Editing a nanobody against a Streptomyces acyl carrier protein

The target is an acyl carrier protein from Streptomyces: MNQLTYTDLKALILACRSDLEELFESGDLSDTTFDEIDFDSLSRTELAEKINDSSGKEIPDDIVFEAATPRVLLEKVNAYLTGT

The starting nanobody, numbered sequentially along its chain, is: QVQLQESGGGLVQPGGSLRLSCAASGFTESIKVMGWFRQAPGKEREFVAASYRRLRITNYADSVKGRFTISTDNAKNTVYLQMNSLNSGDTAVYYCAAKGSVGFRVRDPSQYDYWGQGTQVTVSS

All structures and binding effects here are model predictions, and experiments could show something different.

What does V106I do in the binder's CDR3 loop? The modelled interface deteriorates. V106 hydrogen bonds through its backbone to E22, a helix residue of the target. Isoleucine keeps that bond and adds packing against E22, so the contacts do not explain the setback. An added contact need not make a better design, and the starting sequence remains the current lead.

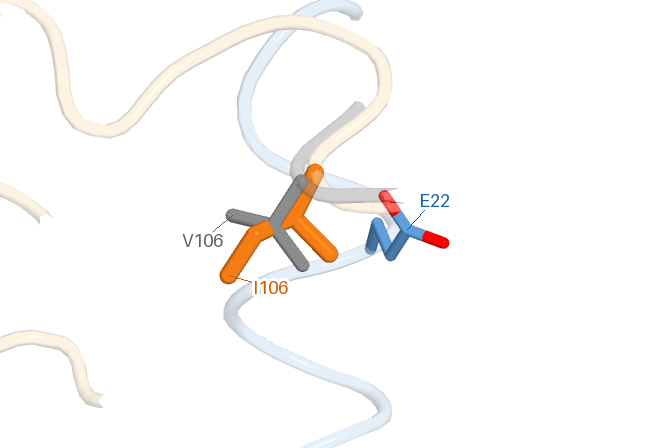
V106I beside target E22, with the old side chain in gray, the new one in orange and the target in blue. Dashes in these pictures mark polar contacts in a single prediction; some don't hold up in repeat predictions, and the text doesn't count them.

How does the binder respond to Y52D+G103Y, in CDR2 and CDR3? The pair is predicted to be very damaging. In the current lead, Y52 rests against target L23, while G103 only grazes target D19 and L20. The variant cannot be placed reliably on the target. Aspartate is a poor partner for a leucine, and tyrosine may not fit where glycine sat, but either edit could be responsible.

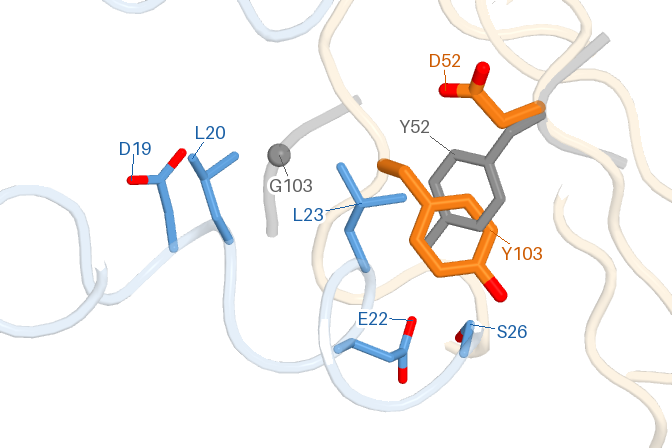
Y52D+G103Y laid onto the earlier design's pose, with target D19, L20, E22, L23 and S26.

What about I57M, further along CDR2? This edit is predicted to be damaging. Binder I57 lies against target S26, G27 and L29, where a helix gives way to a loop. With methionine, the binder's position becomes uncertain. Both side chains are hydrophobic, which suggests that the branched shape of isoleucine suits this spot better than a longer, more flexible chain.

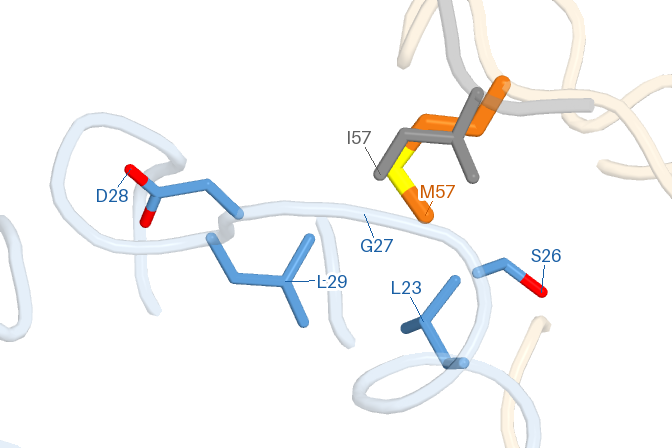
I57M with target L23 and the stretch from S26 to L29.

How does N59D, also in CDR2, fare? The modelled interface deteriorates sharply. Binder N59 forms a hydrogen bond with target S26, whereas the aspartate variant has no dependable binding arrangement. Aspartate is about the size of asparagine, but its charged side chain cannot donate a hydrogen bond. That loss, or repulsion from nearby target E22, could account for the result.

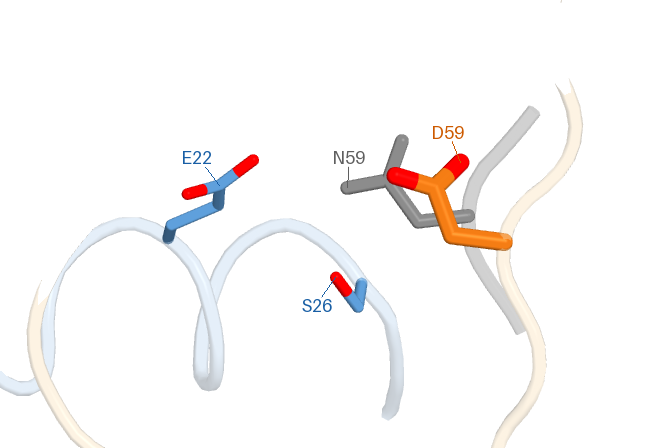
N59D next to target E22 and S26.

What happens with R107Y in CDR3? The prediction is that it damages binding. Binder R107 only brushes target E22, and tyrosine packs against that residue more fully. The edit also removes a positive charge beside an acidic side chain, which may cost more than the new packing returns.

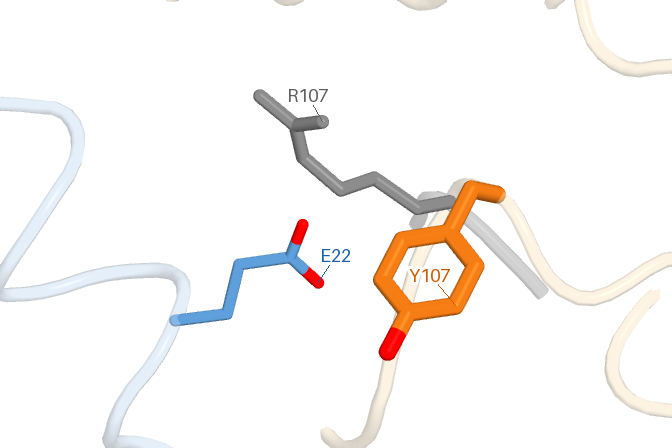
R107Y beside target E22.

Does I57L, which just moves a branch in the side chain, make a difference? It does, and the modelled interface deteriorates. Where the binder's isoleucine reaches target S26, G27 and L29, leucine keeps only G27. Together with the methionine variant, this suggests that the position depends on shape as well as hydrophobicity, since only isoleucine among these residues branches right next to the backbone.

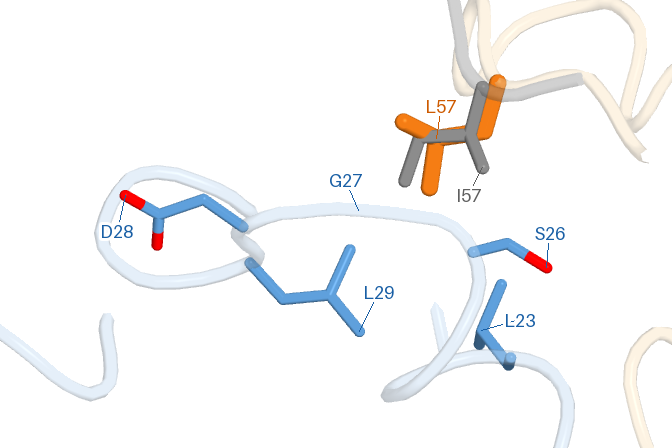
I57L with target L23, S26, G27, D28 and L29.

And the reverse swap nearby in CDR2, L55I? It is predicted to be tolerated, with no real change. Binder L55 sits against target L23 and E36. Isoleucine keeps both and also touches target T32, without any apparent benefit. Either branched hydrophobic residue seems to serve here, and the current lead keeps its leucine.

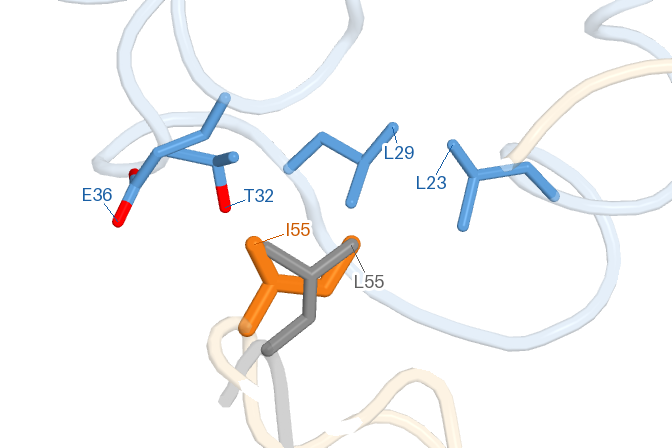
L55I among target L23, L29, T32 and E36.

What comes of Y52S+F104M? The modelled interface deteriorates severely. In the current lead, Y52 contacts target L23, and F104 in CDR3 lies against target D19, their backbones joined by a hydrogen bond. No trustworthy placement emerges for the variant. Removing both aromatic rings may leave too little rigid surface to seat the binder, though the effects of the edits cannot be separated.

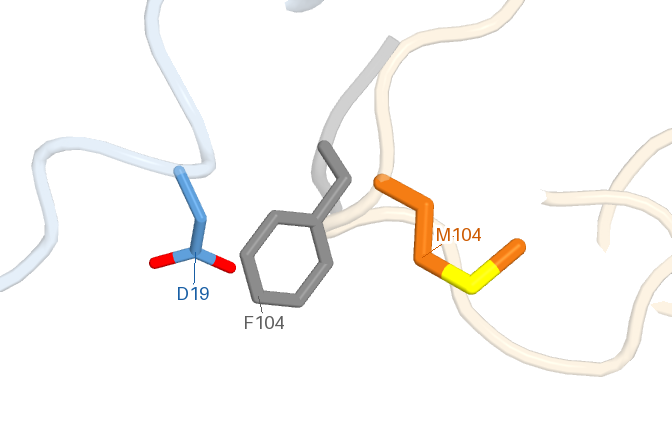
F104M laid onto the earlier design's pose, near target D19.

What is the effect of Y52W? The modelled interface improves, and this variant becomes the current lead. Tyrosine packs only against target L23, while tryptophan spreads across E22, L23 and S26 on the target helix. Binder V102 loses its contact with L23 along the way. The broader double ring probably covers this face of the helix more completely, and because the edit is made alone, the gain can be credited to it.

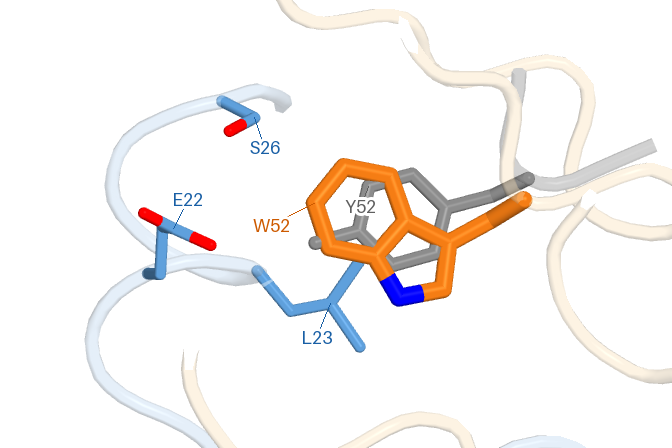
Y52W with target E22, L23 and S26.

How does R107Y behave with W52 in place? It is again predicted to be damaging. As before, tyrosine turns a glancing touch on target E22 into packing, and this time binder N59 also moves its hydrogen bond from target S26 to E22. The same outcome in both backgrounds supports the idea that arginine's charge is useful beside this acidic patch.

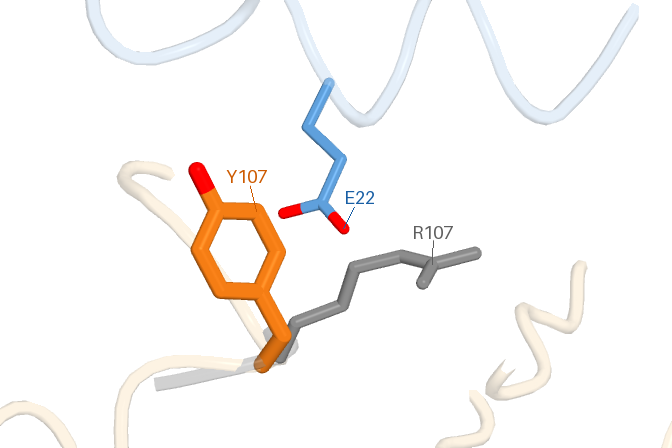
R107Y and the neighboring target residue E22.

What does V33I+Q111E, in CDR1 and CDR3, bring? The pair is predicted to be advantageous, and both edits join W52 in the current lead. Neither position holds a lasting contact with the target before or after, but the interface shifts elsewhere. Binder F104 gains packing against target L20 and L23, and its backbone still hydrogen bonds to target D19, although no longer backbone to backbone. Meanwhile, binder I57 lets go of target L29, and binder V102 of target I37. The edits may act indirectly, settling CDR3 so that its phenylalanine meets the target's leucines, but neither can be singled out.

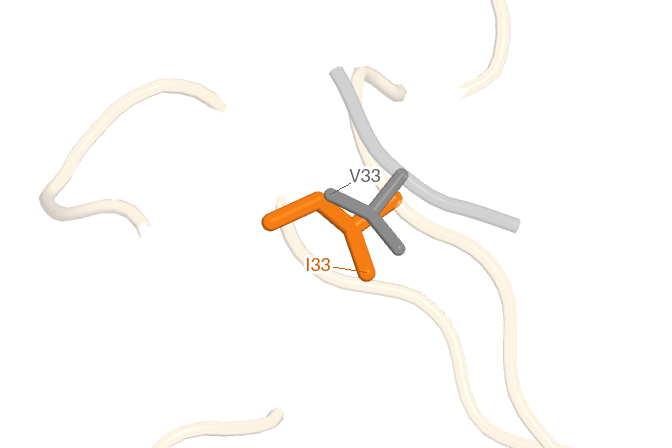
V33I, with no target residue close enough to be drawn.

Where does G100L+V106I, both in CDR3, take the design? The modelled interface deteriorates greatly. Binder G100 has no stable contact with the target, while V106 now both packs against target E22 and bonds to it through its backbone. The variant's position on the target is unresolved. V106I was unfavorable alone in the starting design, and replacing a flexible glycine with leucine may also distort the loop.

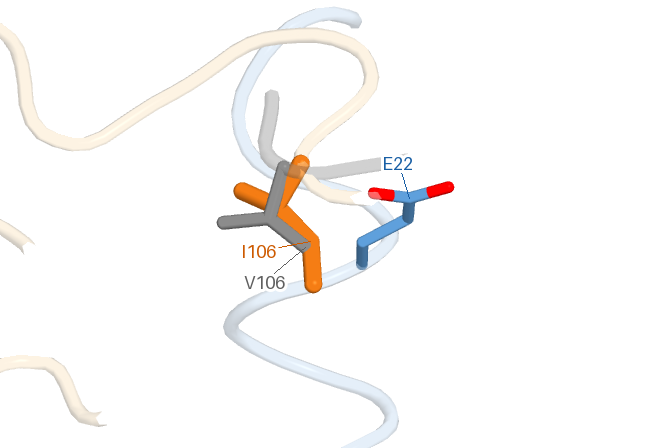
V106I shown with target E22.

How do the adjacent CDR3 edits F104L+R105Q turn out? They are predicted to be highly damaging. In the current lead, F104 nestles against target L20, L23, I37 and D38, while R105 hydrogen bonds to target S18 and leans on D19. Leucine makes only a backbone-to-backbone bond with D19, and glutamine scarcely reaches target E22. Binder R107 also loses the backbone bond and packing it has by now formed with E22.

Binder I57 and V102 regain their contacts with target L29 and I37, respectively, but this does not make up the difference. Losing the ring's packing and losing a positive charge are both plausible causes.

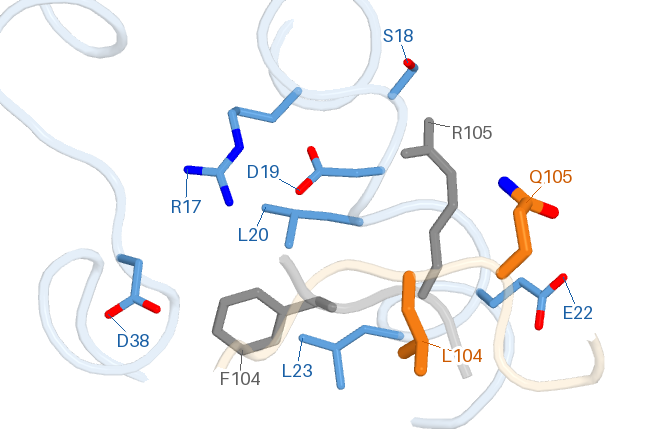
F104L+R105Q with target R17, S18, D19, L20, E22, L23 and D38.

What follows from K32T+W52H, in CDR1 and CDR2? A large deterioration of the modelled interface. Binder K32 forms a salt bridge with D38 in a target loop, and threonine makes no lasting contact in its place. Histidine retains target L23 but gives up tryptophan's reach to E22 and S26. Elsewhere, binder I57 leaves target G27, and binder F104 loses its hydrogen bond to target D19. New bonds from binder R54 and N59 to the backbones of target E36 and E22 do not compensate. The missing salt bridge and the smaller ring may both contribute.

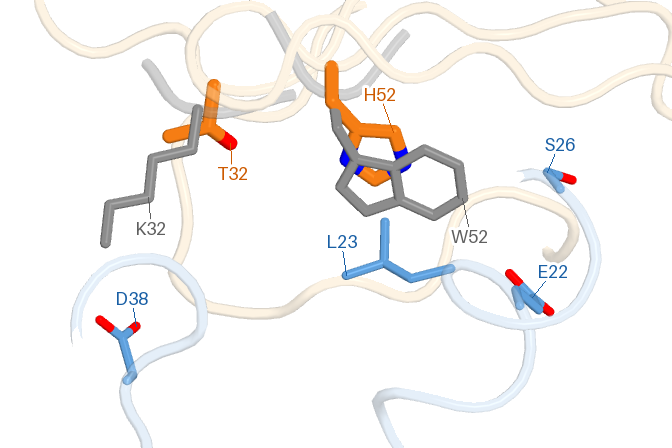
K32T+W52H with target E22, L23, S26 and D38.

What about L55M+R105H, in CDR2 and CDR3? Heavy damage to binding is predicted. The current lead sets L55 against target L23 and E36, and R105 against target S18 and D19, whereas the variant finds no convincing orientation. Methionine is more flexible than leucine, and histidine is shorter than arginine and mostly uncharged. Either change could unsettle the interface.

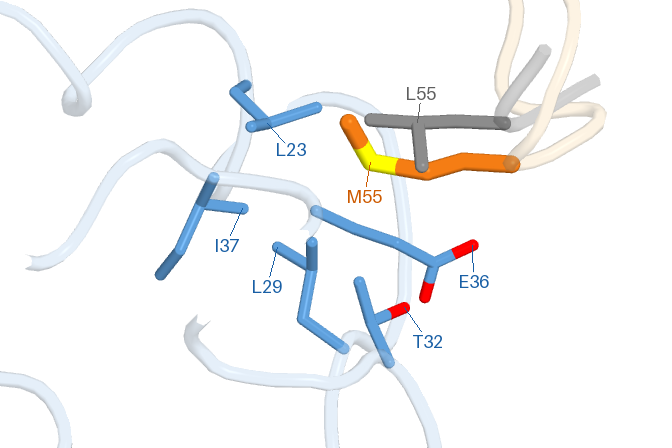
L55M among target L23, L29, T32, E36 and I37.

How does W52F compare with the current lead? The modelled interface deteriorates. Phenylalanine touches target L23 but not E22 or S26, the same narrow footprint seen with tyrosine and histidine. This single edit suggests that being aromatic is only part of what binder position 52 needs, and that the breadth of tryptophan matters too.

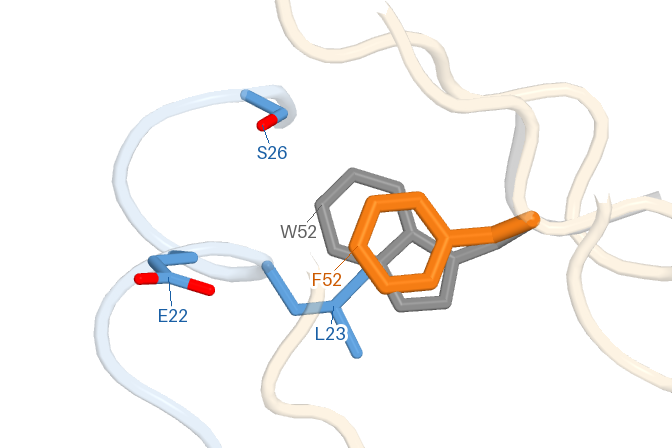
W52F beside target E22, L23 and S26.

What does V102P do within CDR3? It is predicted to be advantageous and is carried into the current lead. By this stage binder V102 has no persistent contact with the target, and neither does proline, so contacts offer no explanation. Proline restricts the backbone and might hold the loop in a shape that presents nearby F104 well, but that is an inference.

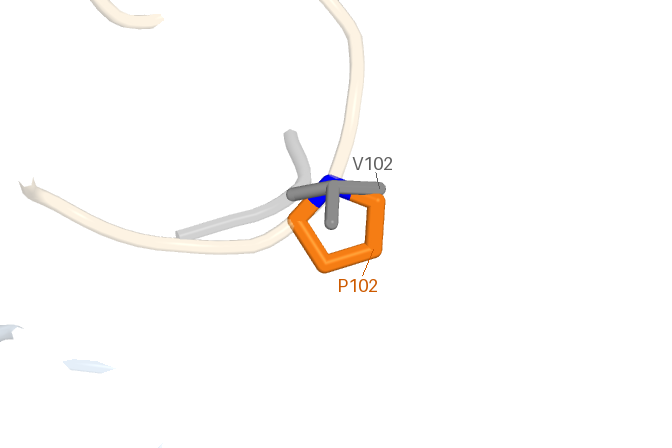
V102P, with no target residue near enough to appear.

How does F104Y+R107G, also in CDR3, play out? The modelled interface deteriorates drastically. In the current lead, F104 packs among target L20, L23, I37 and D38, and R107 holds target E22 through packing and a backbone hydrogen bond. The variant's binding arrangement is too uncertain to describe. Tyrosine may push a polar hydroxyl into a largely hydrophobic site, while glycine removes a charge and may loosen the loop.

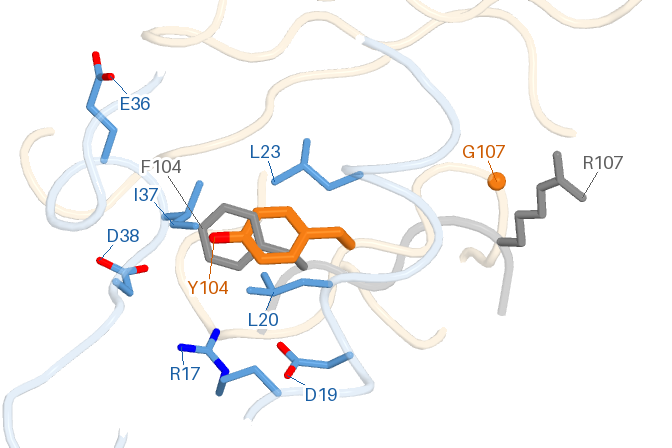
F104Y+R107G with target R17, D19, L20, L23, E36, I37 and D38.

And what happens with F104I alone? It is predicted to be severely damaging. The binder's phenylalanine combines a backbone bond to target D19 with packing on the patch around target L20, L23 and I37, and with isoleucine the binder cannot be positioned reliably. This variant isolates position 104. Hydrophobicity alone appears insufficient there, and the reach and flat shape of the ring probably matter.

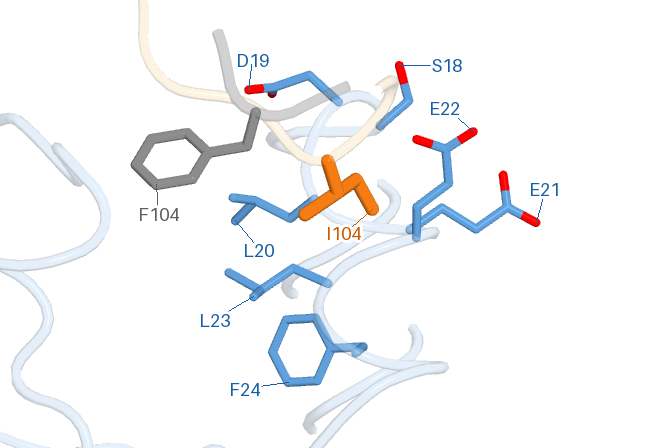
F104I laid onto the earlier design's pose, with target residues S18 through F24.

The best design overall carries V33I+Y52W+V102P+Q111E. Its modelled interface is greatly improved over the start and is predicted with confidence. Its sequence is: QVQLQESGGGLVQPGGSLRLSCAASGFTESIKIMGWFRQAPGKEREFVAASWRRLRITNYADSVKGRFTISTDNAKNTVYLQMNSLNSGDTAVYYCAAKGSPGFRVRDPSEYDYWGQGTQVTVSS

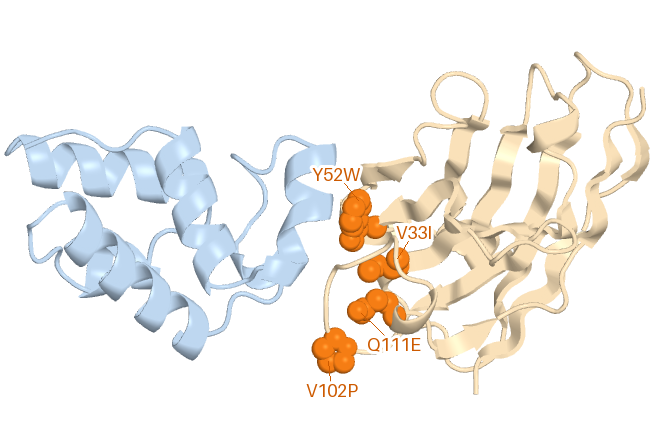
The final complex, with the target in pale blue, the binder in pale orange and the side chains that differ from the start as orange spheres.

For this target, the predictions favor a binder that surrounds target L23 with well-fitted hydrophobic side chains. They prefer tryptophan at binder position 52, spanning target E22, L23 and S26, and phenylalanine at 104, against target L20, L23, I37 and D38. Binder position 57 does best with isoleucine, which ends up against target L23, S26 and G27, while position 55 accepts leucine or isoleucine beside target L23 and E36.

Around that core, the predictions favor positive charges and hydrogen bond donors facing an acidic surface. Binder K32 pairs with target D38, binder N59 bonds to target S26, and binder R105 engages target S18 and D19, although K32 and R105 are only ever edited alongside other residues. The backbones of binder V106 and R107 hold target E22. Away from direct contact, the binder is predicted to benefit from proline at 102 and from I33 and E111 taken together.

The predictions argue against smaller side chains at binder position 52, replacing the phenylalanine at 104, methionine or leucine at 57, and aspartate at 59. They also disfavor isoleucine at 106 and tyrosine at 107, where extra packing against target E22 comes with a poorer modelled interface.